# Fitting a minibinder to a helix-turn-helix regulator

A surface that mixes oily side chains with charged ones poses an awkward problem: a binder must cover the first without stranding the second away from water or a partner. This site, on a helix-turn-helix transcriptional regulator from Actinotignum urinale, offers such a mixture across several helices and a long tail.

Target sequence: MTSPLTPEQHVAWALARTVRSRREDLHMSQDDLAFSAGINRSTIQCLENAVSDLKTRVPANPRLHTLFKLADALDLTIGELLKDVEEAYGGPHASIDIEIRRNK

Starting binder, 81 residues: SSEEDEEIEKRLAKMPPEEERDVLQILGRLMLFFLAGMELTEEEEKKVEEFKNKLREGEMDAETLIEAVKFFRKVSKRNQQ

A model of the two together, with the target as the first chain:
Amino acid sequence: MTSPLTPEQHVAWALARTVRSRREDLHMSQDDLAFSAGINRSTIQCLENAVSDLKTRVPANPRLHTLFKLADALDLTIGELLKDVEEAYGGPHASIDIEIRRNK
Amino acid sequence: SSEEDEEIEKRLAKMPPEEERDVLQILGRLMLFFLAGMELTEEEEKKVEEFKNKLREGEMDAETLIEAVKFFRKVSKRNQQ
Repeated sequence: MTSPLTPEQHVAWALARTVRSRREDLHMSQDDLAFSAGINRSTIQCLENAVSDLKTRVPANPRLHTLFKLADALDLTIGELLKDVEEAYGGPHASIDIEIRRNK
Repeated sequence: SSEEDEEIEKRLAKMPPEEERDVLQILGRLMLFFLAGMELTEEEEKKVEEFKNKLREGEMDAETLIEAVKFFRKVSKRNQQ
């Protein structure tokens, strides 16, 4: 019996979908993206699985420099890369004081 | 700052001012979201509130974002122990 996704998992999956969808639109394999971005293939695989590590399966929380490299390789601005991510945690106008509930 | 932090600063510095402002809000909110998902000490919660205040007042700048990035890495390392 699976639990509902936590807020962290929702955000991680929003990023995963954006990366995968854009990569496929550009007709790039994961290897192509890794080479273009200068990022290990395993990091791309983790990102597209919404995790930071395939063994622990902690939700993805990539470093900002990784996000900039991805945006460059996917021919997106950083804002375009993160649009759905921002919506997943409450949108661009969400109150900064809104607490994000975690399933812990 | 590390080479990664310097790269972020350089990219922010190359943006047109309107784009930089929007990106700083997006990235600042994302960093706060990641921090809110961590187990924080009382001291660390106070630091997060300081970052929230800067976003709330529209005062997020590149230096503050880099501080948040460094803080996130420090907290992340502690939480992995």

Nothing here was measured: every structure was predicted, and every effect on binding was inferred from those models. Target residues are labelled as such; all others belong to the binder.

## 1. Ile26→Phe + Leu55→Ile

Ile26, in the binder's second helix, lay against target Leu82 and Glu86 and hydrogen-bonded through backbone to target Tyr89. Leu55, in the third, touched target Ile96.

The design ranked far worse than the start, with no reliable binding geometry. The ring may have been too bulky, or isoleucine's branching awkward.

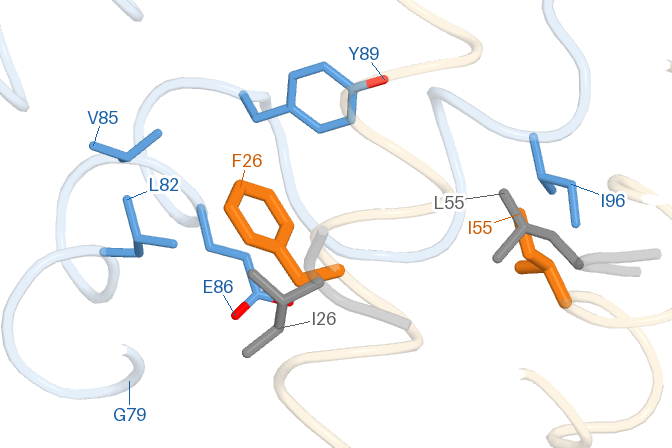
Ile26→Phe + Leu55→Ile near target Leu82, Glu86, Tyr89 and Ile96, with old side chains gray, new ones orange and target residues blue. These views use one predicted model apiece and draw its polar contacts as dashes; the text goes by what most predictions agree on, which may be fewer bonds.

## 2. Glu4→Thr + Glu19→Phe + Arg56→His

Glu4, in the first helix, paired with target Arg63 and His65. Glu19 grazed target Thr77, and Arg56 formed a salt bridge with target Asp97.

This variant came out far behind in the prediction and could not be placed confidently. Removing charge pairs at separate ends of the site may explain why.

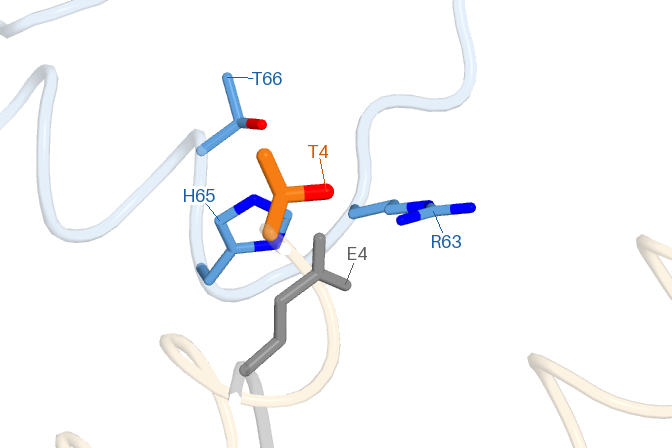
Glu4→Thr, overlaid on the earlier pose, near target Arg63 and His65.

## 3. Gly37→Gln + Glu45→Ala

Gly37, ending the second helix, only brushed target Glu8. Glu45, in the third, had no consistent partner.

The modelled interface improved greatly, making this the running best. Gln37 rested against target Glu8, Ala45 skimmed target Ile100, and Arg29 gained a salt bridge to target Glu86. Glutamine plausibly filled empty space and steadied the helix, though either replacement could be responsible.

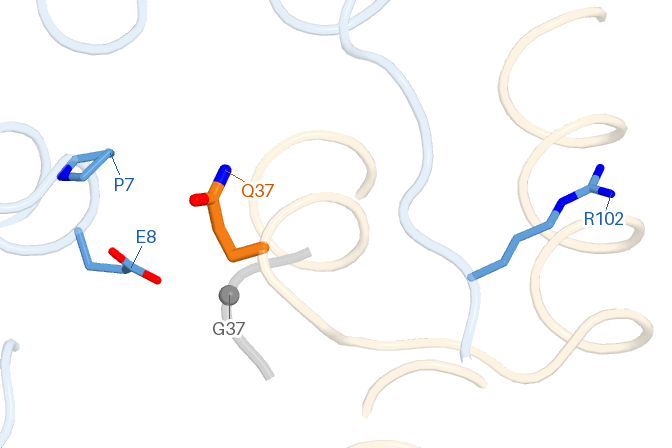
Gly37→Gln beside target Pro7 and Glu8.

## 4. Glu4→Arg + Glu39→Ser + Leu65→Gly

Glu4 still bridged to target Arg63, loop residue Glu39 grazed target Arg101 and Asn103, and Leu65, in the fourth helix, touched target Leu64.

A much weaker binder was expected, and no dependable pose emerged. Arginine probably repelled target Arg63, while glycine removed hydrophobic cover and may have loosened its helix.

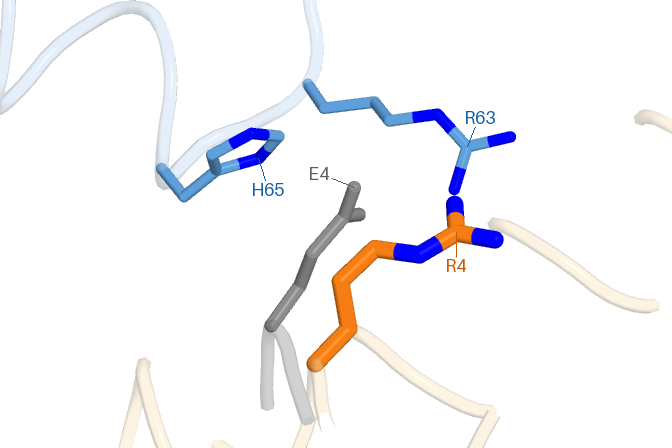
Glu4→Arg, superimposed on the earlier pose, beside target Arg63 and His65.

## 5. Leu35→Ala + Val69→Glu

Leu35 had no lasting target contact; Val69, in the fourth helix, leaned on target Leu64.

The pair was predicted to stabilize the complex and became the running best. Ala35 stayed off the target, while Glu69 lay along target Arg63 and Leu64 and hydrogen-bonded to the latter's backbone. Glutamate likely suited this edge because its carbon stem offers cover while its tip accepts hydrogen bonds.

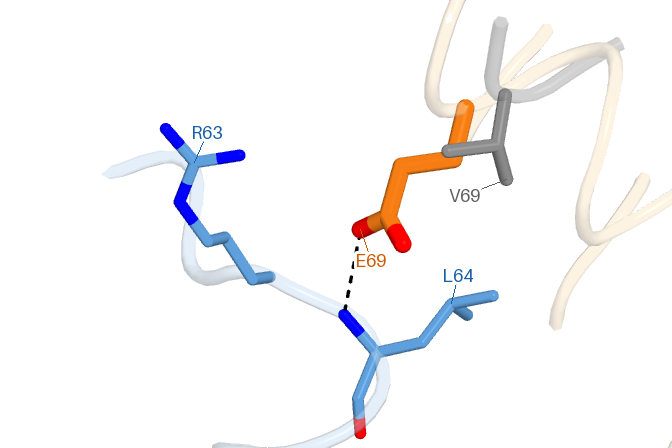
Val69→Glu next to target Arg63 and Leu64.

## 6. Leu32→Glu + Phe34→Val

In the second helix, Leu32 met target Ser95 and Ile96, while Phe34 spanned target Glu8, Val11 and Asn61.

The modelled interface deteriorated sharply. Glu32 kept just a hydrogen bond to target Ser95, and Val34 scarcely reached target Asn61. Lost hydrophobic coverage is the likely cause.

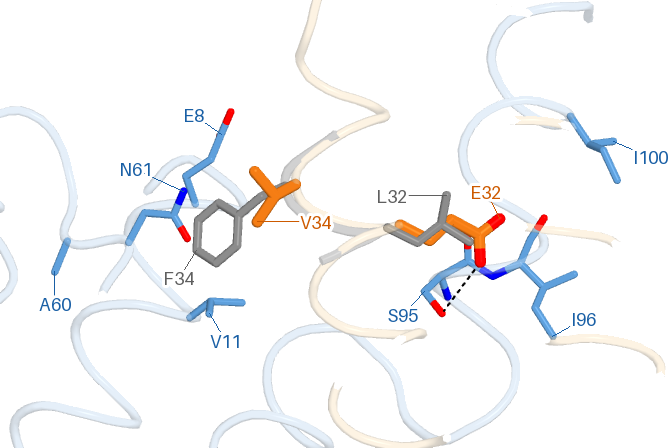
Leu32→Glu + Phe34→Val among target Glu8, Val11, Asn61, Ser95 and Ile96.

## 7. Arg29→Met + Met31→Trp + Gln37→Lys

Arg29 bridged to target Glu86 and hydrogen-bonded with target Pro92 and Ser95. Met31 touched target Leu64, and Gln37 target Glu8.

This design ranked worse. Met29 settled against target Tyr89 and Ile96, and Trp31 lost steady contact. Lys37 formed a salt bridge with target Glu8, apparently too little compensation.

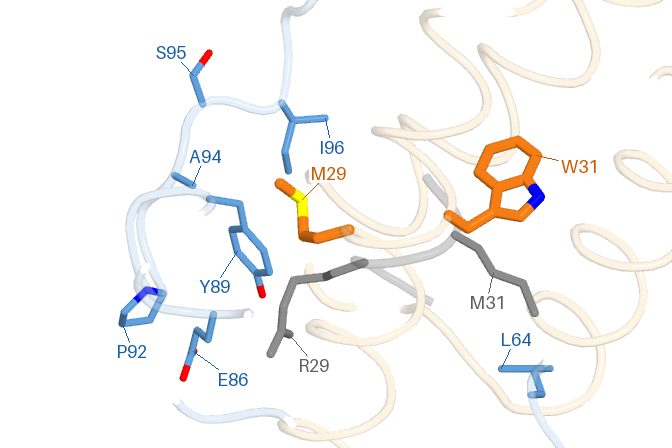
Arg29→Met + Met31→Trp near target Leu64, Glu86, Tyr89 and Ile96.

## 8. Glu39→Arg + Lys52→Leu + Arg73→Tyr

Glu39 paired with target Arg101, Lys52 hydrogen-bonded to the backbone of target Ile96 and Ile98, and Arg73 sat against the like-charged target Arg63.

Together they were predicted to destabilize the complex. Arg39 touched target Asn103, Tyr73 stayed against target Arg63, and Leu52 still met target Ile96. Leucine's side chain cannot hydrogen-bond, however, which may have loosened the target's tail.

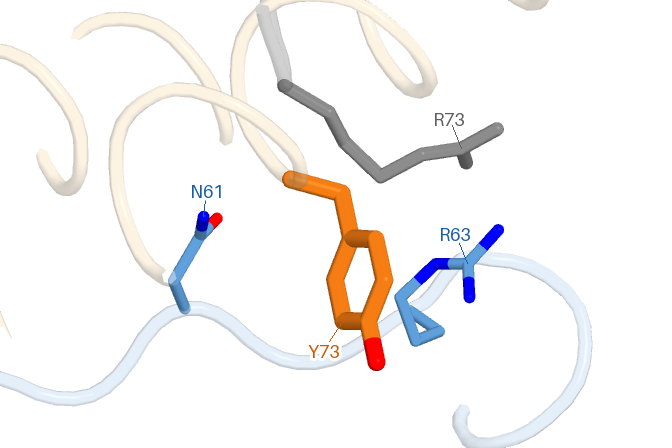
Arg73→Tyr beside target Asn61 and Arg63.

## 9. Arg29→Glu + Glu69→Asp

Arg29 engaged target Glu86, Pro92 and Ser95; Glu69 engaged target Arg63 and Leu64.

The prediction hardly moved, so the running best stayed. Glu29 sat near target Glu86 despite their like charges, but hydrogen-bonded to target Tyr89 and His93. Asp69 retained the backbone bond and bridged to target Arg63. New polar contacts seemingly offset those lost.

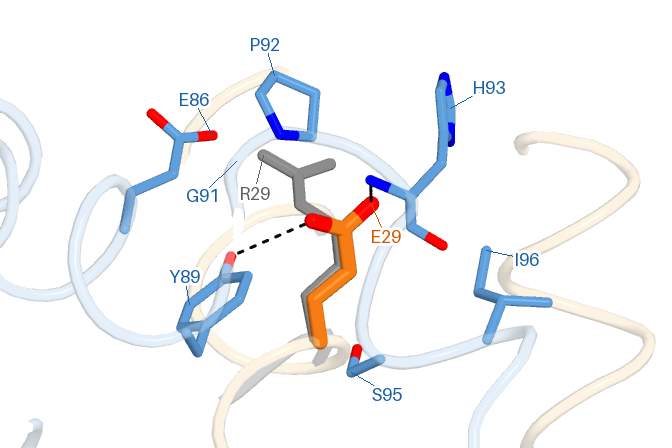
Arg29→Glu amid target Glu86, Tyr89, His93 and Ser95.

## 10. Ile26→Val + Leu27→Met + Arg56→Phe

Ile26 touched target Leu82 and Glu86; Leu27 nestled among target Leu64, Phe68 and Ile78; Arg56 lay against target Ile96.

The result was expected to bind more weakly. Met27 additionally reached target Leu67 and Phe56 kept its neighbour, but Val26 lost target Glu86. Shorter valine and floppier methionine may have fitted less snugly.

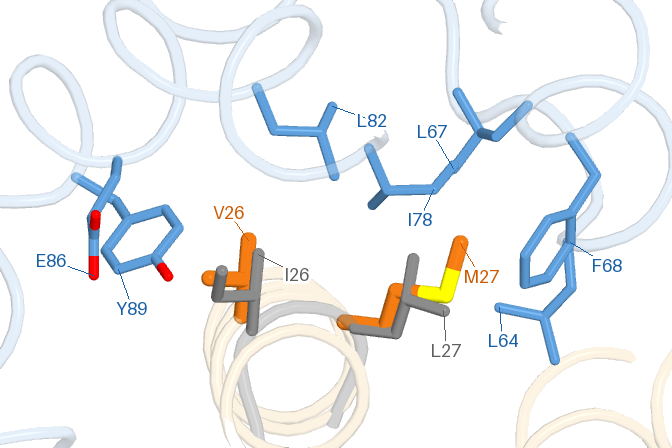
Ile26→Val + Leu27→Met against target Leu64, Leu67, Phe68, Ile78 and Leu82.

## 11. Glu19→Gln + Gln37→Phe

Glu19 had only a glancing contact with target Thr77, and Gln37 rested on target Glu8.

The variant ranked about level and was not kept. Gln19 remained peripheral, while Phe37 covered target Pro7 and Glu8. Occupying this space may matter more than polarity.

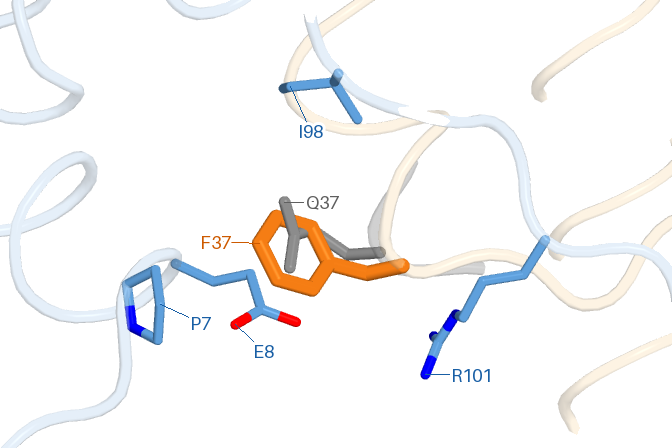
Gln37→Phe over target Pro7 and Glu8.

## 12. Arg29→Pro + Phe34→Leu

Arg29 linked target Glu86 to the tail, and Phe34 reached target Glu8, Val11 and Asn61.

In the prediction, this pair fell far behind. Pro29 touched target Tyr89 and Pro92, and Leu34 retained only target Glu8. Proline probably distorted the second helix, whose Leu27 and Leu30 also lost contacts.

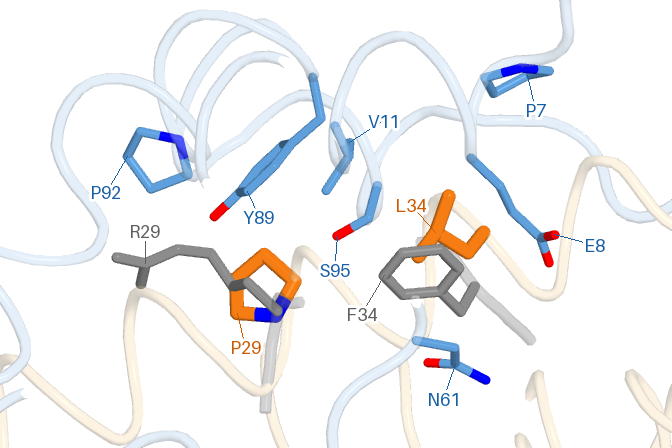
Arg29→Pro + Phe34→Leu near target Glu8, Val11, Asn61, Tyr89 and Pro92.

## 13. Met38→Leu + Glu39→Arg + Arg73→Leu

In the binder's loop, Met38 brushed target Arg101 and Glu39 formed a salt bridge with it. Arg73 still crowded target Arg63.

The trio came out ahead in the prediction and became the running best. Leu38 skimmed target Ile100 and Arg101, and Arg39 lay against the latter. Leu73 touched target Arg63 without repulsion, a plausible benefit, although tyrosine had also removed that charge in design 8. Both designs carried Arg39, leaving its role unclear.

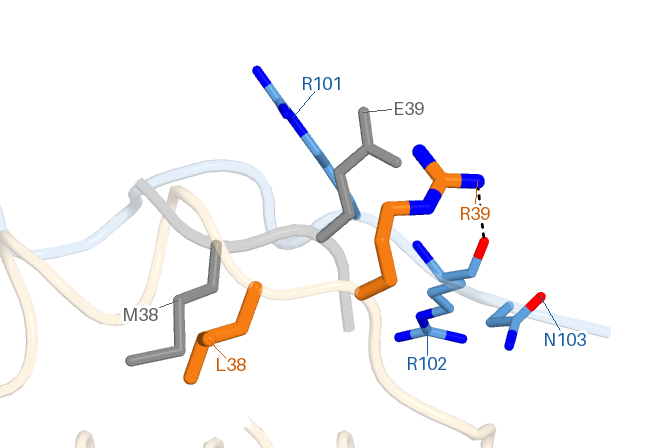
Met38→Leu + Glu39→Arg alongside target Arg101, Arg102 and Asn103.

## 14. Leu32→Trp + Phe34→Leu + Ala36→Met

Leu32 touched target Ile96 and Ile98, Ala36 also met target Ile98, and Phe34 spanned target Glu8, Val11 and Asn61.

The modelled interface deteriorated. Trp32 shifted to target Ile100 and the backbone of target Ile98, Met36 kept its partner, and Leu34 held only target Asn61. Again, a smaller residue at 34 left target Val11, a likely cost.

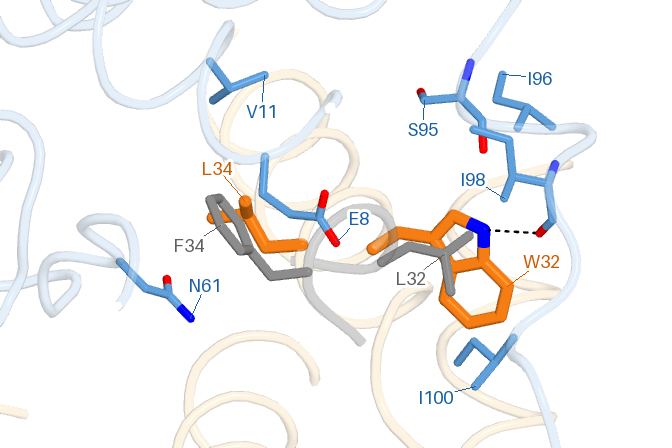
Leu32→Trp + Phe34→Leu near target Val11, Asn61, Ile98 and Ile100.

## 15. Arg39→Glu + Glu69→Phe

Arg39 adjoined target Arg101. Glu69 now bridged to target Arg63 besides bonding to the backbone of target Leu64.

Weaker binding was predicted. Glu39 only grazed the tail, without regaining its salt bridge. Phe69 touched target Arg63, Leu64 and Leu67, but extra coverage apparently could not replace the polar bonds.

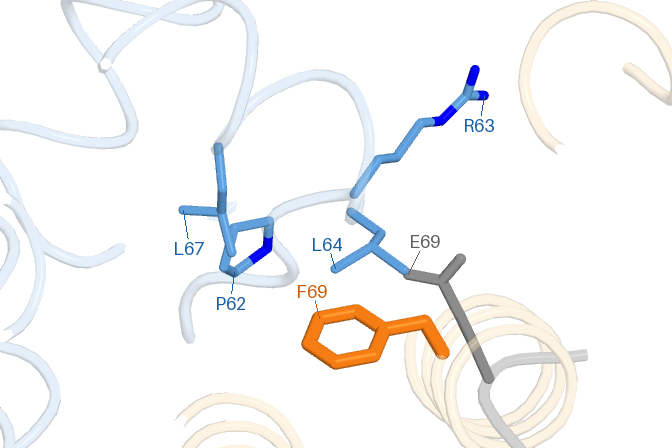
Glu69→Phe against target Arg63, Leu64 and Leu67.

## 16. Arg39→Ala + Lys52→Glu

Arg39 rested against target Arg101, while Lys52 touched target Ile96 and hydrogen-bonded to its backbone.

These replacements ranked worse. Both new residues made only faint contact, and Arg56 lost its salt bridge to target Asp97. Glutamate cannot donate lysine's hydrogen bond and may have repelled that aspartate.

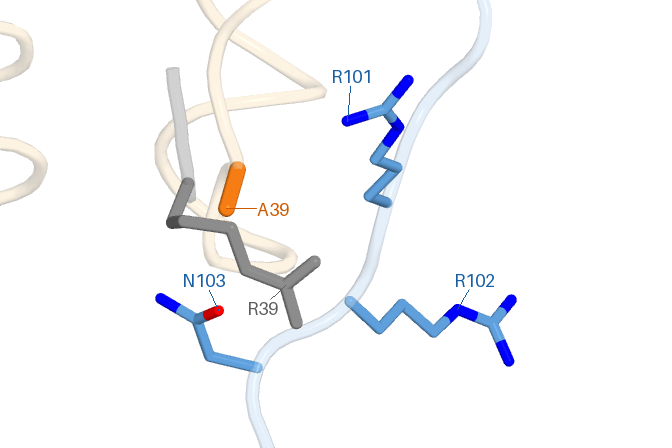
Arg39→Ala near target Arg101, Arg102 and Asn103.

## What this target wants

Design 13 was the overall best, ranking far better than the start with a confidently predicted interface. It carried Leu35→Ala + Gly37→Gln + Met38→Leu + Glu39→Arg + Glu45→Ala + Val69→Glu + Arg73→Leu.

Final sequence: SSEEDEEIEKRLAKMPPEEERDVLQILGRLMLFFAAQLRLTEEEAKKVEEFKNKLREGEMDAETLIEAEKFFLKVSKRNQQ

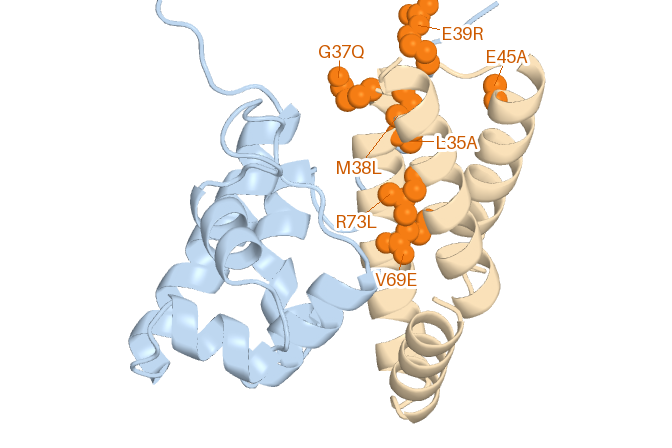
The whole final complex, with the target pale blue, the binder pale orange and changed side chains as orange spheres.

No replacement was tested alone, so these lessons are inferences. The predictions favor a hydrophobic centre, with Ile8, Ile26, Leu27, Met31 and Leu65 covering the patch formed by target Leu64, Phe68 and Leu82, and with Leu30 and Phe33 meeting target Tyr89. Position 34 appears to need phenylalanine's reach, while 37 accommodates glutamine or phenylalanine.

Around target Arg63, the models favor acids at 4 and 69 and leucine at 73. Along the target's tail, they favor Leu32 against its isoleucines and the positive side chains of Lys52 and Arg56 near target Ile96 and Asp97. Position 29 tolerated either charge when it supplied hydrogen bonds.

The predictions argue against proline or glycine within the contacting helices, shrinking Phe34, resizing Ile26, and trading backbone hydrogen bonds for hydrophobic bulk.